# Fitting an antibody to an acidic halobacterial surface

How does a protein grip a surface crowded with carboxylates? These groups are costly to strip of water unless a partner supplies hydrogen bonds or opposite charge. This site, on a halobacterial output domain-containing protein from Halobacteria, mixes many of them with a few nonpolar and basic side chains.

Target sequence: MTEDIPQPAPEPYEPGNEVRIYIADDDPDSQHHDTRAVVVDRFKDSLGEETGRTLDAYSYRLKDASTNELLHVQFRHPDLAPFEDE

Starting antibody Fv: VH: QVELVQSGAEVKKPGESLKISCKGSGYTIKYYATGWVRQAPGKGLEWMGIILPYLDITRYSPSFQGQVTISADKSISTAYLQWSSLKASDTAMYYCATRTKRTTYFQYWGQGTLVTVSS VL: DIALTQPASVSGSPGQSITISCTGTSSDVGGYDSVSWYQQHPGKAPKLMIYDVSVRQSGVSNRFSGSKSGNTASLTISGLQAEDEADYYCSSSLNFFSPLVFGGGTKLTVL

This is the structural model for those sequences.
Amino acid sequence: MTEDIPQPAPEPYEPGNEVRIYIADDDPDSQHHDTRAVVVDRFKDSLGEETGRTLDAYSYRLKDASTNELLHVQFRHPDLAPFEDE
Amino acid sequence: QVELVQSGAEVKKPGESLKISCKGSGYTIKYYATGWVRQAPGKGLEWMGIILPYLDITRYSPSFQGQVTISADKSISTAYLQWSSLKASDTAMYYCATRTKRTTYFQYWGQGTLVTVSS
Amino acid sequence: DIALTQPASVSGSPGQSITISCTGTSSDVGGYDSVSWYQQHPGKAPKLMIYDVSVRQSGVSNRFSGSKSGNTASLTISGLQAEDEADYYCSSSLNFFSPLVFGGGTKLTVL
């Protein structure tokens, strides 16, 4: 069965953007899967140079869009997909 | 339960090589990174570097770049710290520690490996 | 190299409250909530106590609390007990793959 897998945005997210956390069931942070969140901060490091994927350089601090509470883990660009209102 | 078990204490002479190990269990290697931290006798903690074993990607502290080699064998969940030529100033306690790829702190620590380098 | 600045030592009597400071810059402590605190008893590995400035690690007594004002993070231990005698380190890192910096450490003595 083929599933529609949300794809990360082709550009880095900006503070204020809404995202959906899309991570695997065996991820230690899987409780956050499918959470609607808002980008609070964006950080950049050299990981993208090491992996050869430019967007891997970006990590994000997020807040839960419904509770407005800060999440105490950071997510990398591939963990996130754009979120739009239905 | 996450555990980190390090290899035993070492007594070496200057110029000798050494490779110490840190074997992890109780976590999915794919989502964890292993760091190495040095503590010279009576001194504070110094971050040496970190490895992502699943991707085999390593980053060193500038102070330790070129001084040591950090490596891993993900098939046995083991990280390594290695010197090609030990110096007396390498005498210290060496800790491995892990964190998930989503945190900025080390949650789990090994028991330490004391390395003594003397003539 | 350059580490976050901590006092070399602090002391207190049983039952008192004490505070250990960790001073950085606007680029680390001041600008972001990524300060952690570690406790280290003699001969033992460090133990994570507080992360993200103020979040207690599971199993850590509520006598330990963390806070931040400006470029200074603080670890406060209330109801001081003999077993709190240890070295305490703050640390900061912006994200997973950024350099991590430890403070110089603070020796807490319980008299």

Nothing here is measured in an assay: all structures and effects on binding are a model's predictions. Numbering is sequential along each chain rather than by an antibody scheme. Antibody residues are marked heavy-chain or light-chain. Each candidate is compared with the parent sequence, the best design up to that point.

## Heavy-chain tyrosine 31 to methionine and arginine 102 to histidine

Heavy-chain Tyr31 hydrogen-bonds to target Asp26 and lies against Asp26, Asp27 and Pro28. Heavy-chain Arg102 forms salt bridges with target Asp27, Asp29 and Asp79. With both replaced, is binding tightened or loosened?

Prediction: Seemingly neither, so the parent sequence stays. Methionine keeps the packing, histidine hydrogen-bonds to target Asp27 and the Gln74 backbone, and heavy-chain Tyr32 and Thr100 settle against target Pro28. These gains may offset the lost bridges.

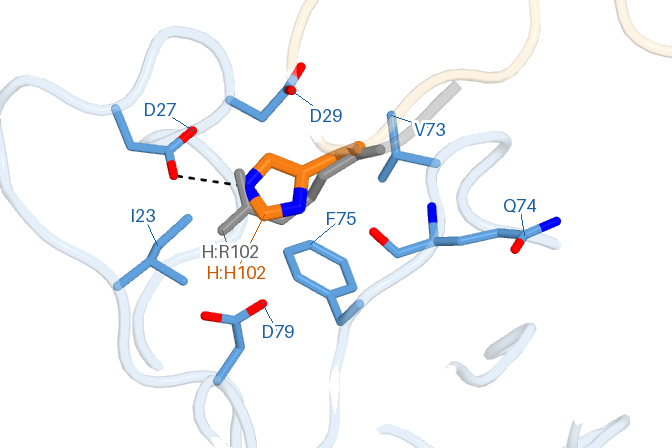
Heavy-chain arginine 102 to histidine near target Asp27, Asp29 and Asp79, with the old side chain gray, the new one orange and target residues blue. Throughout, dashed lines are the polar contacts of just the one model drawn; only those that persist from model to model count as bonds in the text.

## Heavy-chain tyrosine 31 to glutamate

The tyrosine covers the target's Asp26 to Pro28 stretch. Is glutamate here bad news for binding?

Prediction: Yes, it is bad news. Only the contact with target Pro28 survives at this position, plausibly because glutamate lacks the broad ring and is repelled by the aspartates.

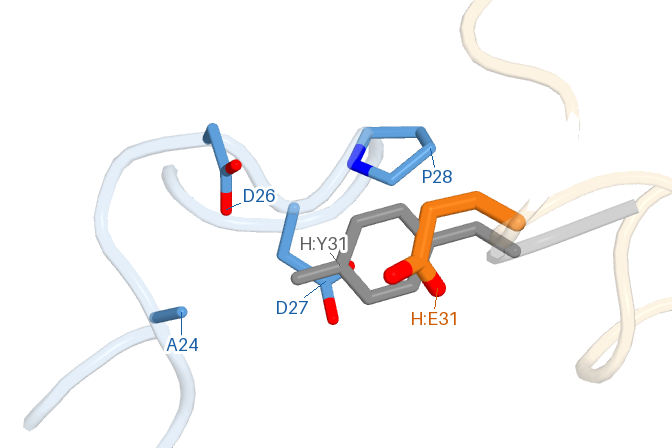
Heavy-chain tyrosine 31 to glutamate beside target Asp26, Asp27 and Pro28.

## Heavy-chain tyrosine 31 to tryptophan and threonine 100 to methionine, light-chain asparagine 95 to arginine

The tyrosine bonds to target Asp26, the threonine grazes Pro28 and Asp29, and the asparagine hydrogen-bonds to Asp45 and Ser59. Are these replacements tolerated without loss of affinity?

Prediction: Yes, with affinity about unchanged, and none is kept. Tryptophan covers the same loop and bonds to the target's Asp26 backbone. Arginine pairs with target Asp45 but sits near the like charge of Arg76, while heavy-chain Arg102 loses target Gln74. Gains and losses may cancel.

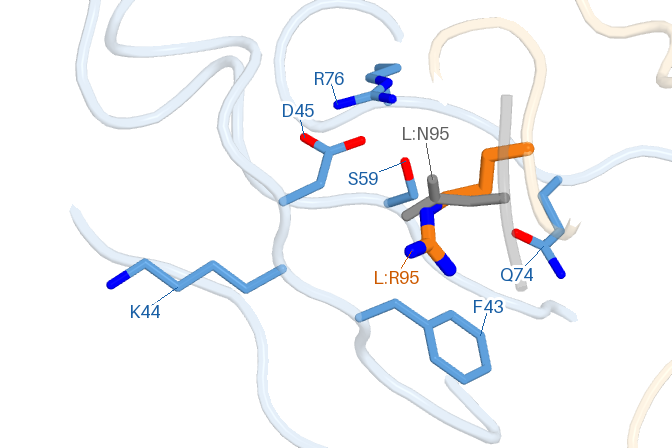
Light-chain asparagine 95 to arginine among target Phe43, Asp45 and Arg76.

## Heavy-chain tyrosine 31 to methionine

Tyrosine offers target Asp26 both packing and a hydrogen bond. What is the expected effect of methionine alone?

Prediction: It is expected to diminish binding. Methionine touches target Asp27 and Pro28 but, unlike in the earlier pair, misses Asp26. Since it is uncharged, repulsion is probably not the only hazard here.

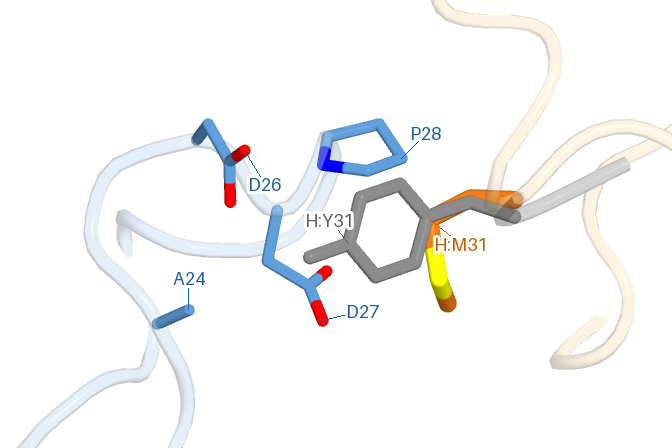
Heavy-chain tyrosine 31 to methionine beside target Asp26, Asp27 and Pro28.

## Heavy-chain arginine 102 to asparagine, light-chain phenylalanine 96 to histidine

The arginine bridges the target's aspartate cluster, while the phenylalanine only brushes target Arg76. Does this pair tighten or loosen binding?

Prediction: Neither, by the look of it, and the parent sequence stands. Asparagine hydrogen-bonds to target Asp27 and Asp29 and retains the backbone bond to Gln74, while histidine bonds to target Arg76. Together with added packing elsewhere, these bonds may compensate for the salt bridges.

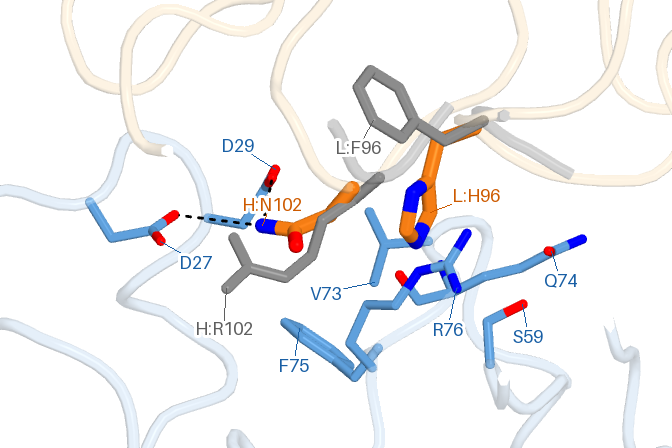
Heavy-chain arginine 102 to asparagine and light-chain phenylalanine 96 to histidine, with target Asp27, Asp29, Gln74 and Arg76.

## Light-chain tyrosine 51 to phenylalanine

This framework tyrosine scarcely reaches target His72. Is removing its hydroxyl bad news for binding?

Prediction: No, neither good nor bad, and the replacement is dropped. Phenylalanine makes the same marginal contact, suggesting that the hydroxyl contributes little.

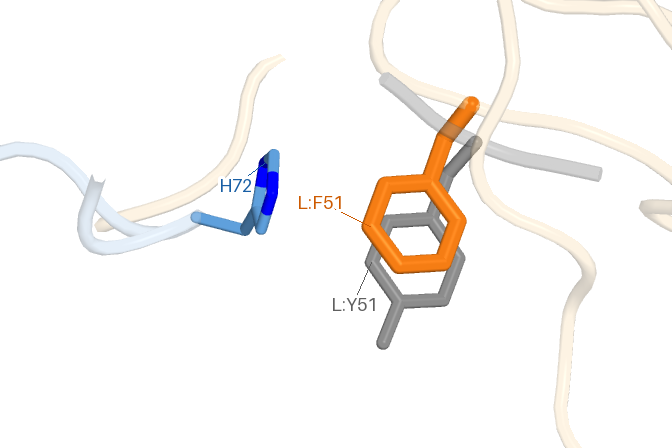
Light-chain tyrosine 51 to phenylalanine near target His72.

## Light-chain serine 34 to phenylalanine

The serine has no lasting contact with the target. Is a bulky ring tolerated without loss of affinity?

Prediction: Yes, and affinity even improves, so this candidate becomes the parent sequence. The ring rests against target Phe43, Arg61 and Gln74, while light-chain Tyr32 gives up its contact with Phe43. The larger side chain probably buries surface that serine cannot reach.

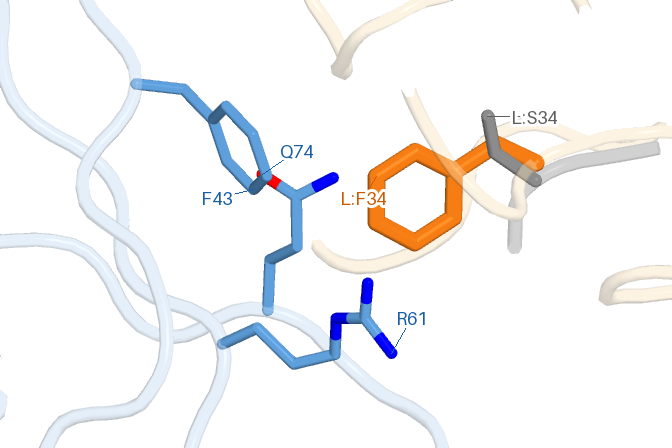
Light-chain serine 34 to phenylalanine with target Phe43, Arg61 and Gln74.

## Heavy-chain arginine 102 to tryptophan, light-chain valine 55 to asparagine and asparagine 95 to tryptophan

The arginine engages the target's aspartate cluster, the valine touches His72, and the original asparagine bonds to Asp45 and Ser59. What effect is expected of these replacements?

Prediction: Binding is expected to diminish greatly. No reliable bound arrangement emerges, so contacts cannot explain the loss. Two tryptophans might crowd the interface, but no single replacement can be blamed.

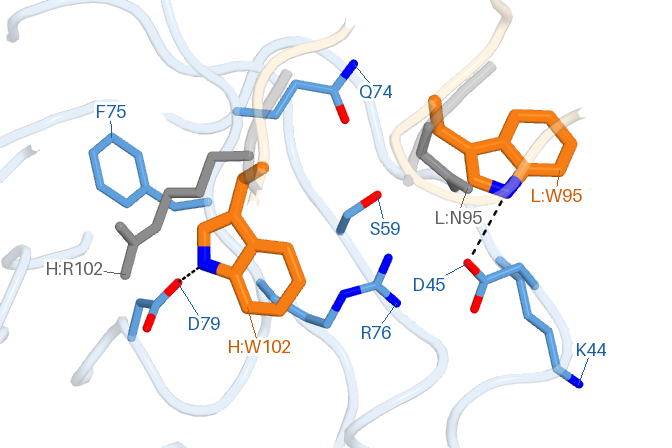
Heavy-chain arginine 102 to tryptophan and light-chain asparagine 95 to tryptophan, with target Asp45, Gln74 and Asp79.

## Light-chain leucine 94 to serine

The leucine leans on target Phe43, and its backbone hydrogen-bonds to Gln74. With serine, is binding tightened or loosened?

Prediction: Loosened, by the look of it. Serine holds neither contact, and hydrogen bonds to target His72 and Ser59 disappear elsewhere. Leucine's nonpolar bulk may help seat its loop.

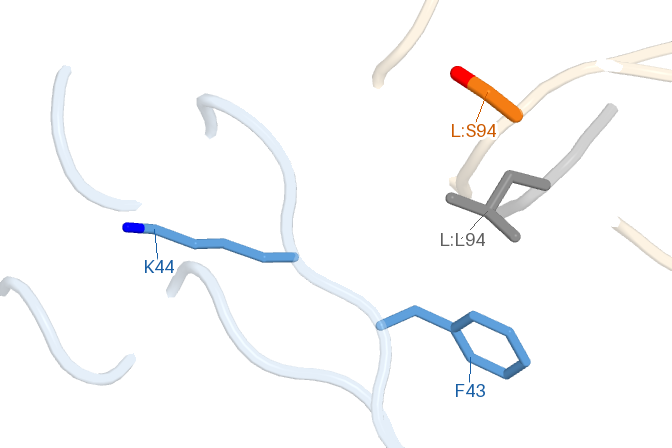
Light-chain leucine 94 to serine near target Phe43 and Lys44.

## Heavy-chain tyrosine 31 to lysine

The tyrosine lies along target Asp26, Asp27 and Pro28. Is a positive charge in its place bad news for binding?

Prediction: Yes, it is bad news. Lysine touches only target Pro28 and forms no salt bridge. With either charge faring poorly, this position seems to depend more on shape and on reaching Asp26.

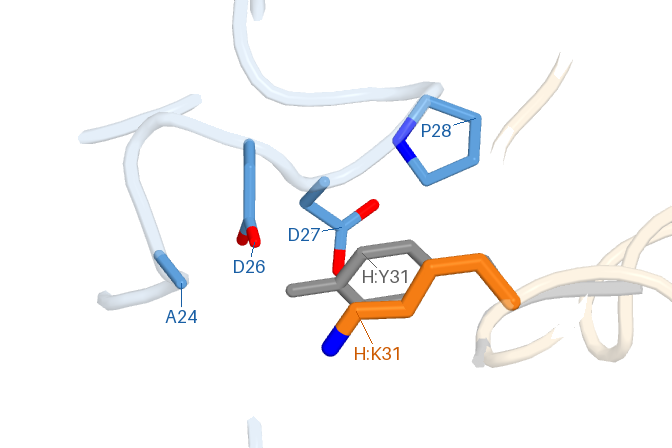
Heavy-chain tyrosine 31 to lysine beside target Asp26, Asp27 and Pro28.

## Heavy-chain tyrosine 31 to valine and threonine 100 to valine, light-chain phenylalanine 97 to asparagine

The tyrosine covers the target's Asp26 loop, which the threonine merely skims, and the phenylalanine meets target Ser46, Leu47 and Glu50. Is this candidate tolerated without loss of affinity?

Prediction: No, much affinity is lost. Both valines touch only target Pro28, asparagine contacts Arg76 instead of the helix, and heavy-chain Arg102 loses its backbone bond to target Gln74. Removing two aromatic contacts at once is a likely cause, though their shares are unknown.

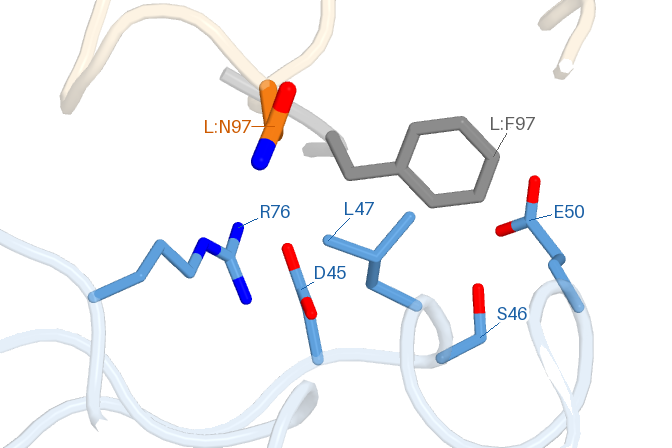
Light-chain phenylalanine 97 to asparagine with target Ser46, Leu47, Glu50 and Arg76.

## Heavy-chain tyrosine 32 to leucine and arginine 102 to histidine, light-chain phenylalanine 97 to tryptophan

This tyrosine grazes target Pro28, the arginine bridges the aspartates, and the phenylalanine rests on the target's Leu47 helix. What is the expected effect on binding?

Prediction: Essentially none, and the parent sequence stays. Leucine makes no stable contact, histidine bonds to target Asp27, and tryptophan stays on the helix, bonding to Ser46. Heavy-chain Lys101 pairs with target Asp79, perhaps taking over part of arginine's role.

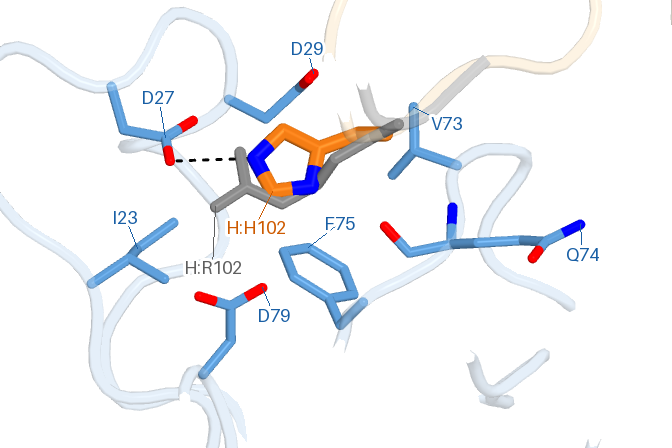
Heavy-chain arginine 102 to histidine among target Asp27, Asp29, Gln74 and Asp79.

## Heavy-chain glutamine 107 to glutamate, light-chain glycine 30 to arginine

Neither original residue touches the target consistently. With these replacements, is binding tightened or loosened?

Prediction: Tightened, by the look of it, and both enter the parent sequence. Arginine forms a salt bridge with target Asp41, bonds to the Arg42 backbone and lies against Phe43. Glutamate remains out of contact, so arginine is the likelier contributor, although it is not tested alone.

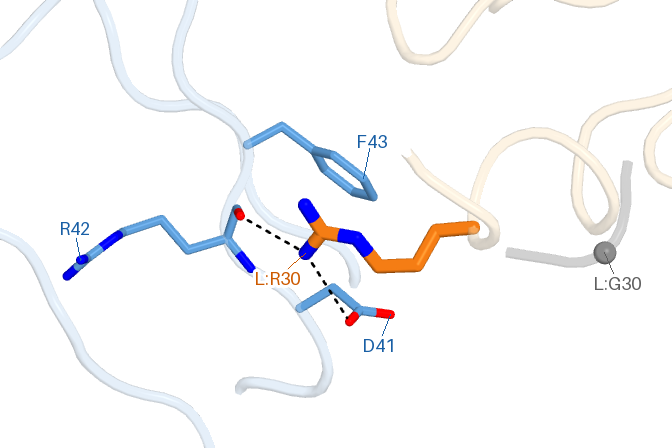
Light-chain glycine 30 to arginine near target Asp41, Arg42 and Phe43, with the old binder laid onto the new pose.

## Heavy-chain isoleucine 57 to alanine

The isoleucine touches target Leu47 and Glu50. Is shortening it bad news for binding?

Prediction: No, neither good nor bad, and isoleucine stays. Alanine still reaches target Glu50, and heavy-chain Leu55 picks up target Thr51, so bulk here appears dispensable.

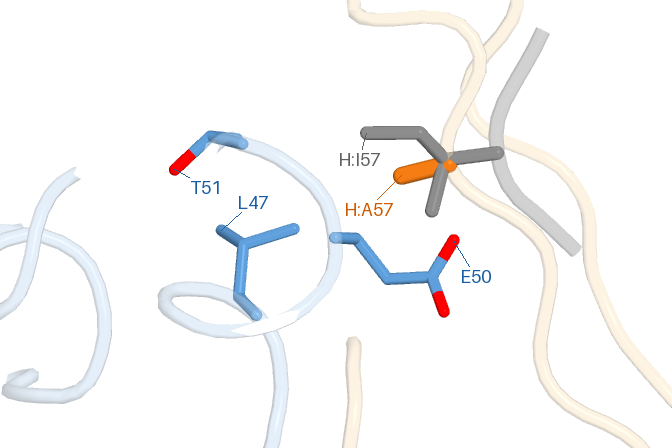
Heavy-chain isoleucine 57 to alanine beside target Leu47, Glu50 and Thr51.

## Heavy-chain tyrosine 31 to asparagine, light-chain leucine 94 to lysine

The tyrosine spans target Asp26 to Pro28, and the leucine contacts target Phe43 and Gln74. Is the pair tolerated without loss of affinity?

Prediction: No, affinity is lost. Lysine preserves leucine's contacts, whereas asparagine retains only target Pro28. That points toward the missing tyrosine without isolating it.

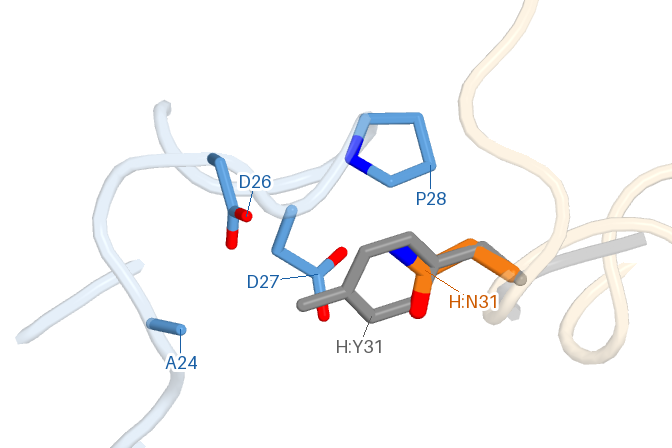
Heavy-chain tyrosine 31 to asparagine beside target Asp26, Asp27 and Pro28.

## Heavy-chain threonine 104 to serine, light-chain phenylalanine 97 to tryptophan

The threonine just reaches target Gln74, and the phenylalanine covers target Asp45, Ser46, Leu47 and Glu50. How is binding expected to respond?

Prediction: No real change is expected, and neither replacement is kept. Serine loses touch with the target, while tryptophan covers much the same patch and hydrogen-bonds to target Ser46. Either aromatic ring seems to serve.

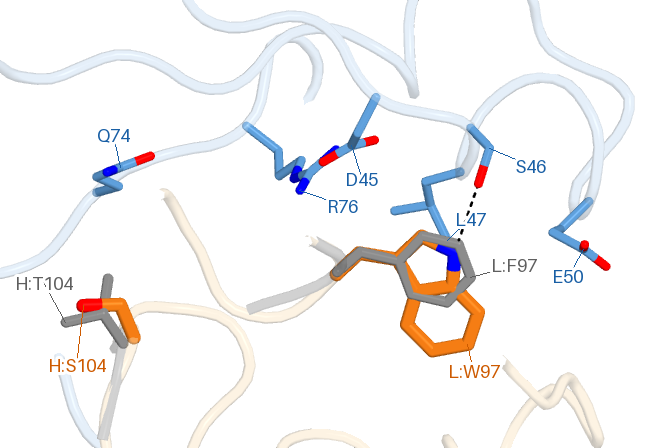
Light-chain phenylalanine 97 to tryptophan and heavy-chain threonine 104 to serine, with target Ser46, Leu47, Glu50 and Gln74.

## Heavy-chain arginine 99 to alanine and arginine 102 to glycine, light-chain asparagine 95 to threonine

Heavy-chain Arg99 has no persistent target contact, heavy-chain Arg102 bridges target Asp27, Asp29 and Asp79, and light-chain Asn95 bonds to target Asp45. Does this candidate tighten or loosen binding?

Prediction: It appears to tighten it, and all three replacements are kept. Glycine retains the backbone bond to target Gln74, while heavy-chain Lys101 now bridges target Asp27 and Asp79. Threonine keeps the bond to target Asp45 and adds contact with Phe43. Removing the arginines may free the lysine to reach the acids, but the credit cannot be divided.

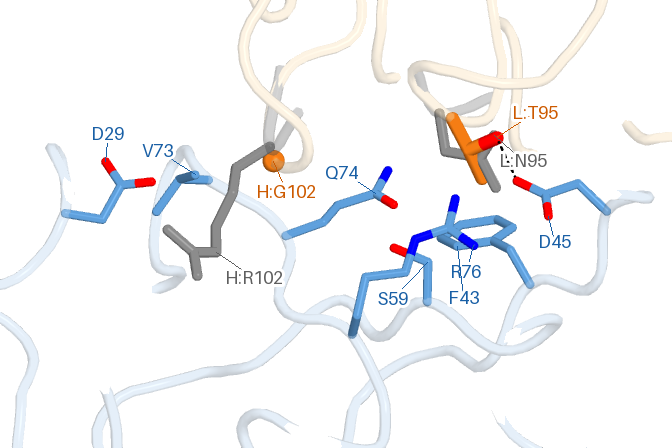
Heavy-chain arginine 102 to glycine and light-chain asparagine 95 to threonine, with target Asp29, Phe43, Asp45 and Gln74.

## The resulting antibody

Best design overall: VH: QVELVQSGAEVKKPGESLKISCKGSGYTIKYYATGWVRQAPGKGLEWMGIILPYLDITRYSPSFQGQVTISADKSISTAYLQWSSLKASDTAMYYCATATKGTTYFEYWGQGTLVTVSS VL: DIALTQPASVSGSPGQSITISCTGTSSDVRGYDFVSWYQQHPGKAPKLMIYDVSVRQSGVSNRFSGSKSGNTASLTISGLQAEDEADYYCSSSLTFFSPLVFGGGTKLTVL

It carries heavy-chain Ala99, Gly102 and Glu107 with light-chain Arg30, Phe34 and Thr95. It is predicted to bind far better than the starting antibody, and its interface is modelled with confidence.

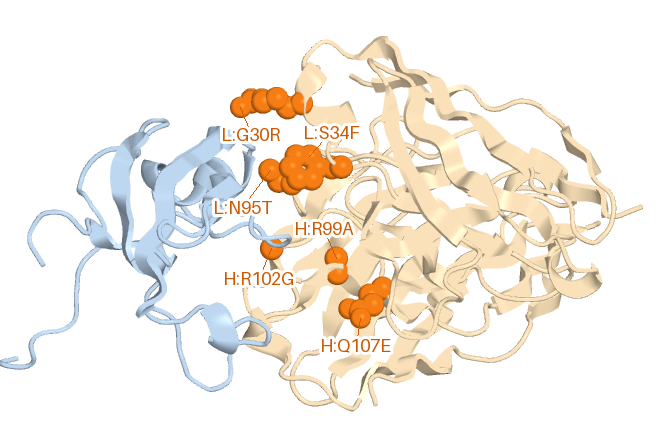
The final complex, with the target pale blue, the antibody pale orange and side chains that differ from the start as orange spheres.

## What this target wants

The predictions favor aromatic side chains on three patches: heavy-chain Tyr31 along target Asp26 to Pro28, light-chain Phe34 against target Phe43 and Arg61, and phenylalanine or tryptophan at light-chain 97 on the target's Leu47 helix. They also favor enough length at light-chain 94 to reach target Phe43, and a compact hydrogen-bonding residue at light-chain 95 for target Asp45.

Charge is favored where it meets a partner: light-chain Arg30 with target Asp41, heavy-chain Lys101 with target Asp27 and Asp79, and light-chain Asp33, never varied, with target Arg61. Heavy-chain 102 supplies a backbone bond to target Gln74 and, alongside other replacements, can be as small as glycine.

The predictions argue against a nonaromatic residue at heavy-chain 31, serine at light-chain 94 and, less certainly, asparagine at light-chain 97 or tryptophans at both heavy-chain 102 and light-chain 95. Even on this acidic surface, positive charge alone is not expected to make up for a well-fitted ring.